# A nanobody interface with a MarR family regulator

The target is a MarR family transcriptional regulator from Bacteroidota, or possibly one domain of it. The nanobody's site centers on a loop bearing neighboring tyrosine and phenylalanine residues, and extends onto nearby helices and strands.

Target sequence: MSEEEFDVMDELYFVQSFDYLKETLELGTKEILTALDSLYKQGLIKCLTAPDEECFYTVNVLEEGEKLFFLATKKGLMAHNTI

Starting nanobody sequence: EVQLVESGGGLVQPGRSLTLSCAASGFSIIGATMGWYRQAPGKQRELVAAIDEEIIHYADSVKGRFTISRDNAKNSIYLQMNSLRPEDTALYYCAAHDESEGRKQYWGQGTQVTVSS

In silico complex, binder last:
Amino acid sequence: MSEEEFDVMDELYFVQSFDYLKETLELGTKEILTALDSLYKQGLIKCLTAPDEECFYTVNVLEEGEKLFFLATKKGLMAHNTI
Amino acid sequence: EVQLVESGGGLVQPGRSLTLSCAASGFSIIGATMGWYRQAPGKQRELVAAIDEEIIHYADSVKGRFTISRDNAKNSIYLQMNSLRPEDTALYYCAAHDESEGRKQYWGQGTQVTVSS
């Protein structure tokens, strides 16, 4: 897990918007989207269209991520806490 | 109806301790991720601590001073705050996420903690 991915995971114990991540992390949009995309492809996070509405289709995080919400999966939390 | 009700906030002097409580109703905290956030005036909300059955996590700024715990019988979580500092002054919120219940996320109304001389 990269340093950027670790920092993003710190914020995803609960559902958070992309805007929240942008405001909270000292990272640029591209860096955040790249980390989110990598985490999503590894199954470490899931995407939501609203705080209570999960995406059940495959999402292109690099293209759509700025409009989405994110949450760590249990696999993601376990990976985060073993580092 | 799901509710999270925080209590235990107050005005305390630096170096003192407080215990915050969050009582949950309308769902079981067993199997849920529970946590505490705080927000100071003019600042963004930040994660303080999170707990589930396998994991406890703390923000770096509170490690060694704050302890999160849970009591399944009372359906409640707690935040023991020791060695309080003026920068810990904030509105503290309880949060809950239950993956098994359609990924719903809940927030309490918050309890104010003020650390001042």
């Amino acid at each position: 897990m990269s340093e950027e991915e670790f920092d993003v995971m710190d914020e995803l114990y609960f559902v958070q918007s992309f805007d929240y991540l942008k405001e909270t992390l000292e990272l640029g949009t591209k860096e955040i989207l790249t980390a989110l995309d990598s985490l999503y492809k590894q199954g470490l996070i899931k995407c939501l269209t609203a705080p209570d509405e999960e995406c059940f289709y495959t999402v292109n995080v690099l293209e759509e991520g700025e409009k989405l919400f994110f949450l760590a999966t249990k696999k993601g939390l376990m990976a985060h806490n073993t580092i | 109806e799901v509710q999270l009700v925080e209590s235990g906030g107050g005005l305390v002097q630096p170096g003192r301790s407080l215990t915050l409580s969050c009582a949950a109703s309308g769902f079981s905290i067993i199997g849920a991720t529970m946590g505490w956030y705080r927000q100071a005036p003019g600042k963004q909300r930040e994660l303080v601590a999170a707990i589930d059955e396998e994991i406890i996590h703390y923000a770096d700024s509170v490690k060694g001073r704050f302890t999160i715990s849970r009591d399944n019988a009372k359906n409640s979580i707690y935040l023991q705050m020791n060695s309080l500092r003026p920068e810990d002054t904030a509105l503290y919120y309880c949060a809950a996420h239950d993956e098994s219940e359609g990924r719903k996320q809940y927030w309490g109304q918050g309890t104010q903690v003020t650390v001042s001389s």

Residues are numbered sequentially along each chain, without an antibody numbering scheme. All structures and binding effects described here are computed predictions, not measurements.

In the starting model, target Y13 and F14 meet the nanobody's framework and its three complementarity-determining regions (CDRs). CDR2 also reaches target K74, L77, M78 and N81 in a helix, while CDR3 reaches target strand residues K46 and L71. Each mutant is made from and compared with the reference, the best design up to that point.

## Where CDR3 and CDR2 meet the target

With H97L in CDR3, predicted affinity increases. Histidine and leucine both rest against target F14 and L71, so the likely advantage is a fully nonpolar side chain beside these hydrophobic partners. Elsewhere, binder D52 gains a salt bridge to target K74, and binder R103 trades packing against target E54 for contact with L48 and L71. This mutant becomes the reference.

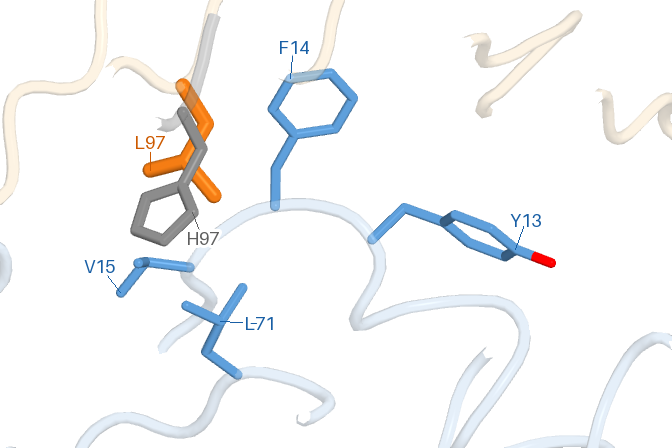
H97L is shown with the old side chain in gray, the new one in orange, and target Y13, F14, V15 and L71 in blue. Dashes in these pictures mark polar contacts in a single prediction; the text goes by what most predictions agree on, which may be fewer bonds.

Together, A50Q and H57I in CDR2 are predicted to destabilize the complex severely. In the reference, both positions touch target Y13, and the histidine also hydrogen-bonds to it. The mutant cannot be placed reliably on the target, so crowding by glutamine and loss of the histidine's interactions are only possible explanations.

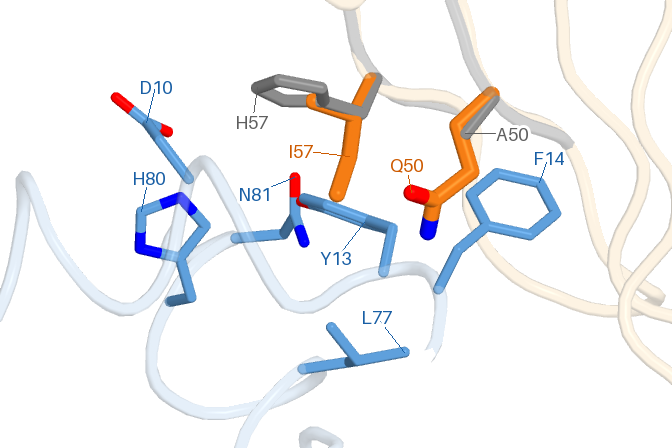
A50Q and H57I are laid onto the reference pose near target D10, Y13, F14 and L77.

The CDR2 replacement D52L is expected to help. The aspartate's salt bridge to target K74 disappears, and leucine only grazes target L77. However, binder E53 takes over the bridge, which may make the aspartate dispensable. Binder Q44 also gains a hydrogen bond to target T24, while binder H57 loses its bond to target Y13. The benefit may be indirect, and D52L is carried forward.

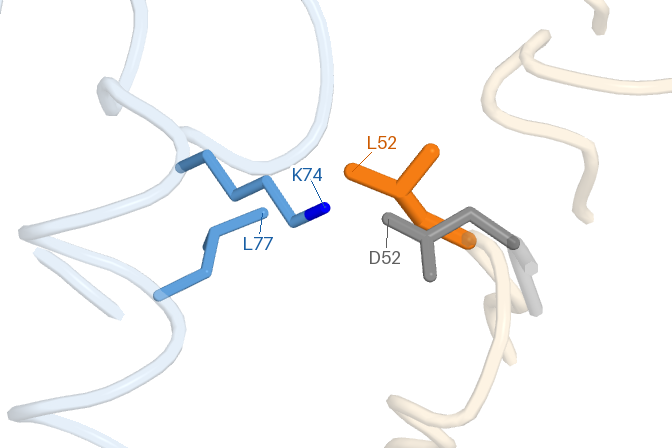
Binder D52L is shown with target K74 and L77.

K104H in CDR3 is predicted to be harmless, though it brings no clear gain. Lysine makes only glancing contact with target D52, and histidine finds no lasting partner, suggesting that this side chain contributes little. The reference keeps K104.

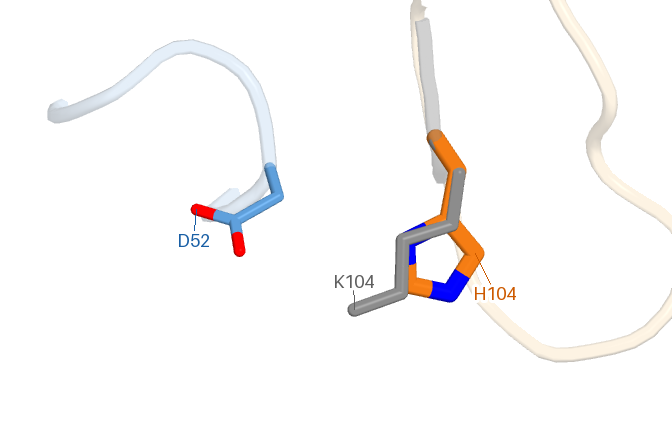
K104H is shown beside target D52.

## Around target F14

Combining G35V in CDR1 with L52I in CDR2 sharply decreases predicted affinity. In the reference, binder G35 just reaches target F14, and binder L52 brushes target L77. No dependable pose emerges for the mutant. Valine may take up room that the phenylalanine needs, but its effect cannot be separated from that of L52I.

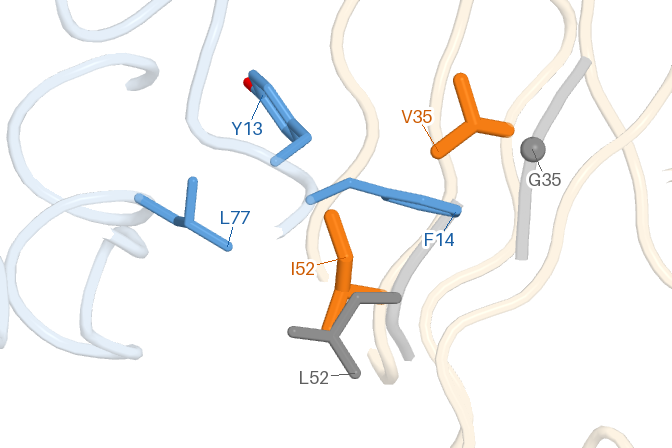
G35V and L52I are shown with target Y13, F14 and L77.

L97I in CDR3 is expected to hurt. Both isomers contact target F14 and L71, so the contacts alone do not explain the difference. Isoleucine branches closer to the backbone than leucine does, and may fit this space less comfortably despite being similarly hydrophobic.

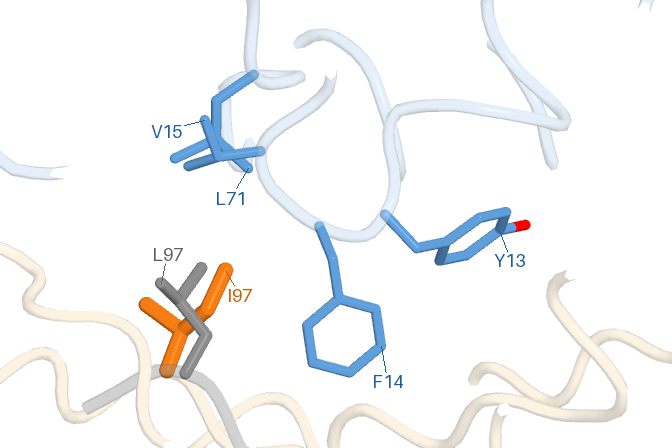
L97I is shown among target Y13, F14, V15 and L71.

Predicted affinity decreases with T33L in CDR1. Threonine lies against target F14, while leucine reaches both Y13 and F14. Meanwhile, binder E99 loses its salt bridge to target K46. The larger side chain may shift the fit across the interface, costing more than its added contact returns.

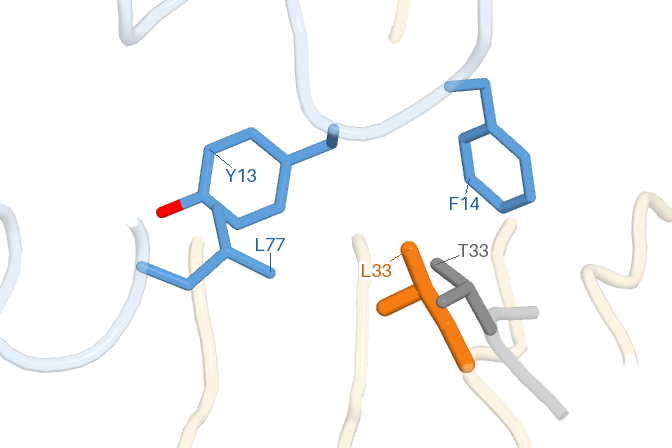
T33L is shown near target Y13, F14 and L77.

## The flanking strands and helices

R103F in CDR3 leaves predicted affinity about the same. Arginine contacts target L48 and L71 and forms a salt bridge with target E54, but sits near the like charge of target K46. Phenylalanine lies against target K46, L48, D52 and L71, and binder K104 gains a bridge to target D52. Removing the charge eliminates both an attraction and a repulsion, which may roughly cancel. The replacement is not retained.

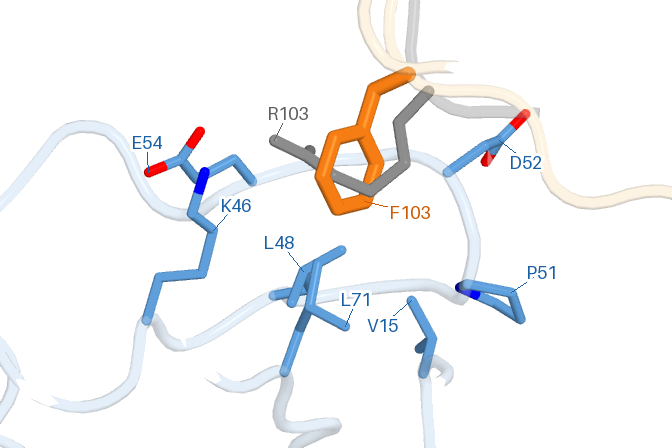
R103F is shown with target K46, L48, D52, E54 and L71.

H57N in CDR2 is predicted to be harmful. Histidine rests against target D10 and Y13. Asparagine still touches Y13 and forms a hydrogen bond to D10, but binder framework residue L47 loses contact with target Y13. The new bond apparently fails to compensate for poorer packing around the tyrosine.

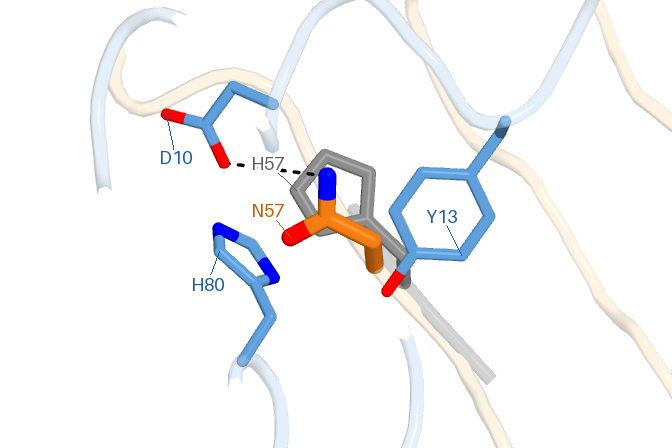
H57N is shown beside target D10, Y13 and H80.

The pairing of I55L in CDR2 with E99L in CDR3 is predicted to destabilize the complex. At binder position 55, leucine keeps the contacts with target L77 and N81 and adds M78. At position 99, leucine gives up the salt bridge to target K46 and finds no stable partner. That loss is a plausible cause, although neither replacement is tested alone.

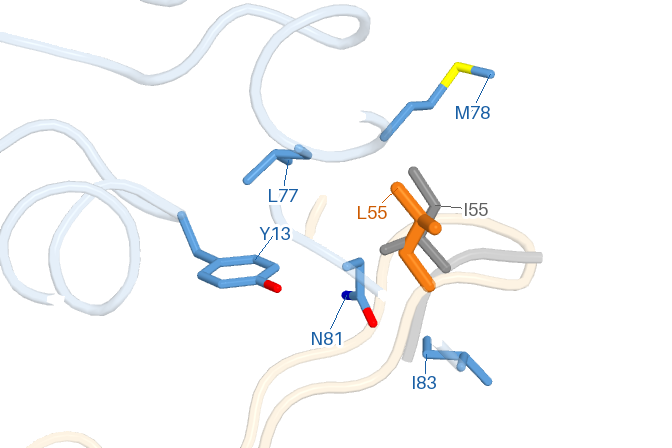
I55L is shown with target Y13, L77, M78 and N81.

The pairing of G102N with R103I in CDR3 is predicted to stabilize the complex. Binder position 102 has no persistent target contact before or after. Isoleucine at 103 preserves the packing against target L48 and L71 and touches target E54, without arginine's salt bridge or its charge near target K46. A compact nonpolar side chain may suit this patch, but asparagine could also contribute through loop shape. Both replacements enter the reference.

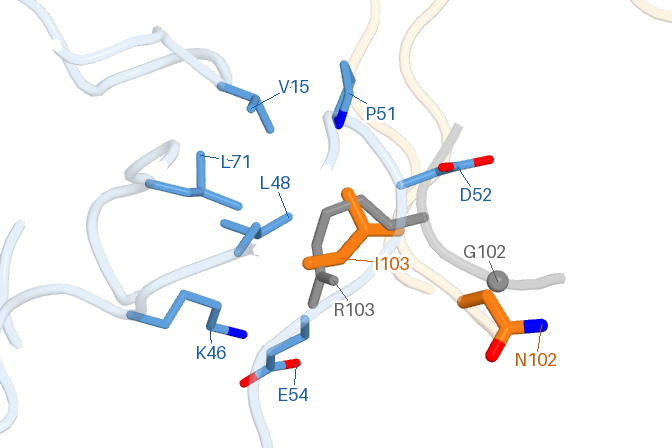
G102N and R103I are shown with target K46, L48, E54 and L71.

## The surface facing target Y13 and F14

When T33I in CDR1 accompanies L97V in CDR3, predicted affinity decreases. Isoleucine adds target Y13 to the existing F14 contact, and valine still touches target F14 and L71. Farther away, binder Q44 loses contact with target Y20. Extra bulk at 33 and branching near the backbone at 97 echo T33L and L97I, so either could be responsible.

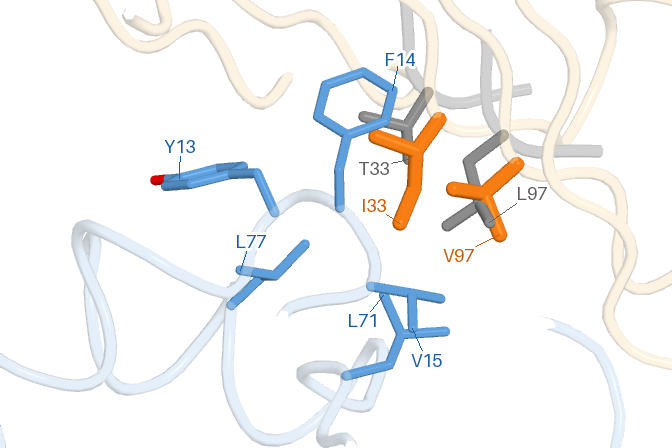
T33I and L97V are shown around target Y13, F14, L71 and L77.

A50I in CDR2 is expected to hurt. Alanine touches target Y13, and isoleucine extends to F14 as well. However, binder L47 loses contact with both rings, and the bridge between binder E53 and target K74 disappears. The larger residue seems to displace a neighbor that already covers this surface.

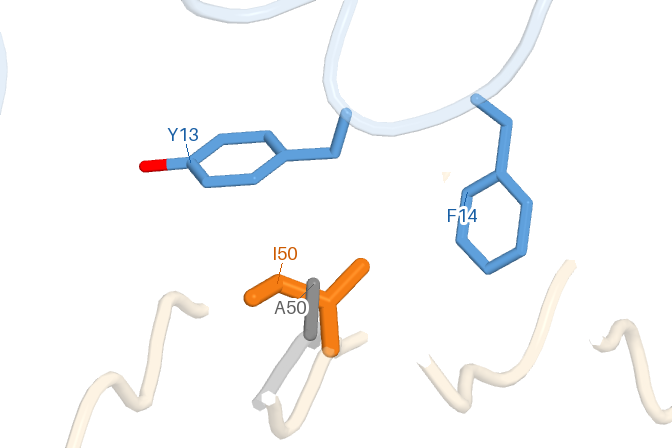
A50I is shown beside target Y13 and F14.

T33W in CDR1 is predicted to be very harmful. Tryptophan spans target Y13, F14 and L77, whereas threonine contacts only F14. Binder H57 regains a hydrogen bond to target Y13 but loses its packing against target D10. Together with the leucine and isoleucine mutants, this suggests that position 33 has little room for a larger side chain.

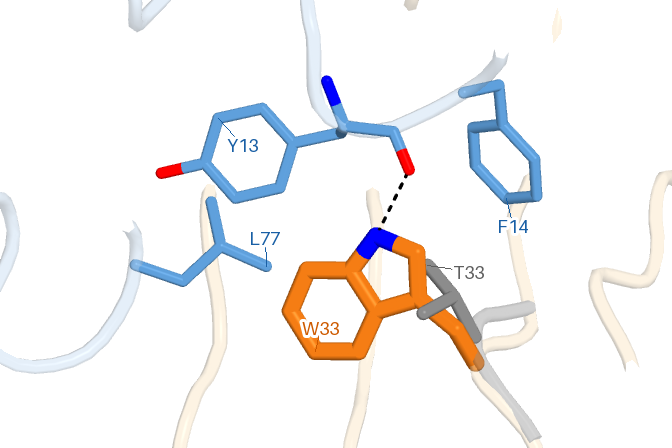
T33W is shown with target Y13, F14 and L77.

A large decrease in predicted affinity follows G35Y in CDR1. Where glycine scarcely meets target F14, tyrosine contacts both aromatic rings and hydrogen-bonds to the backbone of target Y13. Binder W107 also reaches F14. In exchange, binder T33 loses target F14, binder Q44 loses target Y20, and binder Y37 loses its hydrogen bond to target Q16. Glycine probably leaves space that lets the target loop settle against these other residues.

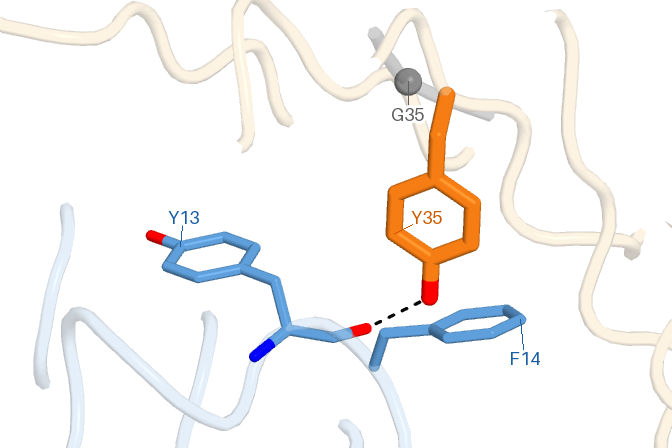
G35Y is shown next to target Y13 and F14.

G35S in CDR1 with L97T in CDR3 is predicted to destabilize the complex greatly. Serine makes no consistent target contact, and threonine keeps target L71 but loses F14. Binder T33 and Y37 also lose F14, and the Y37 hydrogen bond to target Q16 disappears. New contacts from binder L52, H57 and W107 to target K74, N81 and F14, respectively, evidently do not compensate. Together, the polar replacements appear to disrupt the pocket around the phenylalanine.

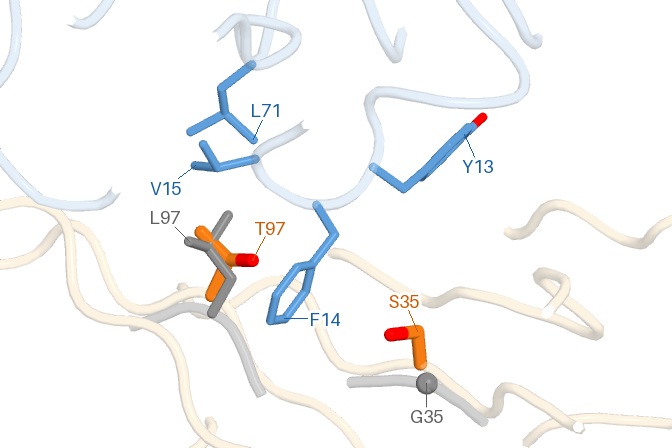
G35S and L97T are shown with target Y13, F14, V15 and L71.

## The CDR3 edge near target V15

I103K in CDR3 decreases predicted affinity. Lysine forms a salt bridge with target E54, but gives up isoleucine's packing against target L48 and L71 and brings positive charge back beside target K46. Because binder N102 is unchanged, this comparison isolates position 103, where nonpolar packing appears more useful than a salt bridge made close to a like charge.

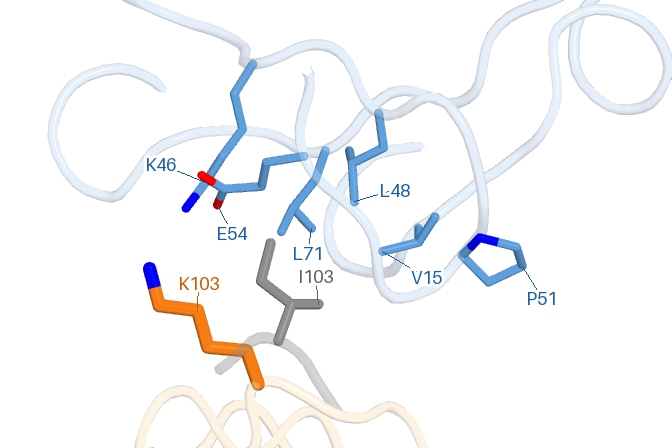
I103K is shown among target K46, L48, E54 and L71.

Q105Y in CDR3 is expected to hurt considerably. Glutamine lies against target F14 and V15 and hydrogen-bonds to the V15 backbone. Tyrosine touches target V15 and P51 but loses both that bond and the F14 contact, while binder I55 loses target M78. Glutamine's flexible side chain and terminal amide probably reach the backbone in a way that the rigid ring cannot.

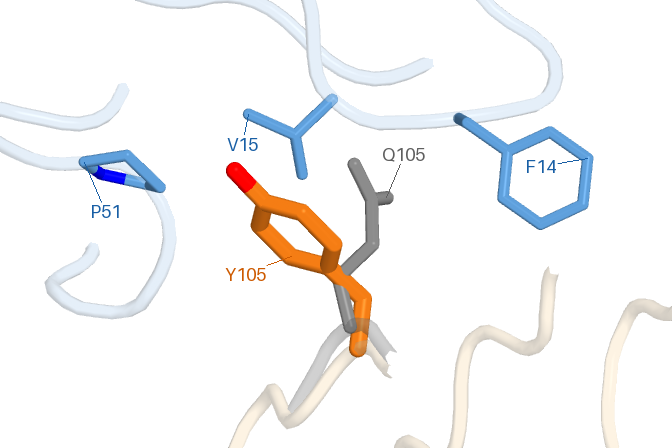
Q105Y is shown with target F14, V15 and P51.

## The interface as a whole

The best design carries D52L, H97L, G102N and R103I. Its predicted affinity is much higher than that of the starting nanobody, although confidence in the modelled interface is moderate.

Final nanobody sequence: EVQLVESGGGLVQPGRSLTLSCAASGFSIIGATMGWYRQAPGKQRELVAAILEEIIHYADSVKGRFTISRDNAKNSIYLQMNSLRPEDTALYYCAALDESENIKQYWGQGTQVTVSS

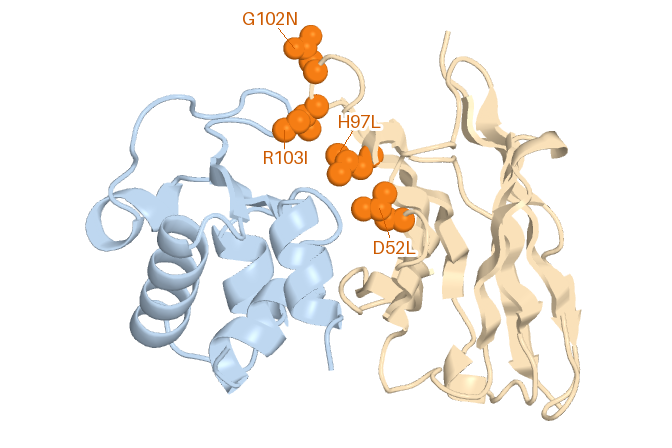
The final complex is shown with the target in pale blue, the binder in pale orange, and side chains that differ from the start as orange spheres.

The predictions favor a close-fitting, largely nonpolar surface around target Y13 and F14, formed by binder T33, Y37, L47, A50, H57, A95 and L97. Among the residues tried, leucine suits position 97 best, and histidine is preferred at 57. Small residues matter too: threonine at 33, glycine at 35 and alanine at 50 appear to leave the target's rings the room they need.

Around this center, the favored design keeps hydrogen bonds from binder Q105 to the target V15 backbone and from binder Y37 to target Q16. Acidic binder residues E53 and E99 pair with target K74 and K46. Aliphatic side chains cover the flanks, with binder L52 and I55 near target L77, and binder I103 against target L48 and L71.

The predictions argue against added bulk at binder positions 33, 35 and 50, polar or beta-branched residues at 97, lysine at 103, and tyrosine at 105. On this target, a new contact is seldom expected to help if it disturbs the existing fit around Y13 and F14.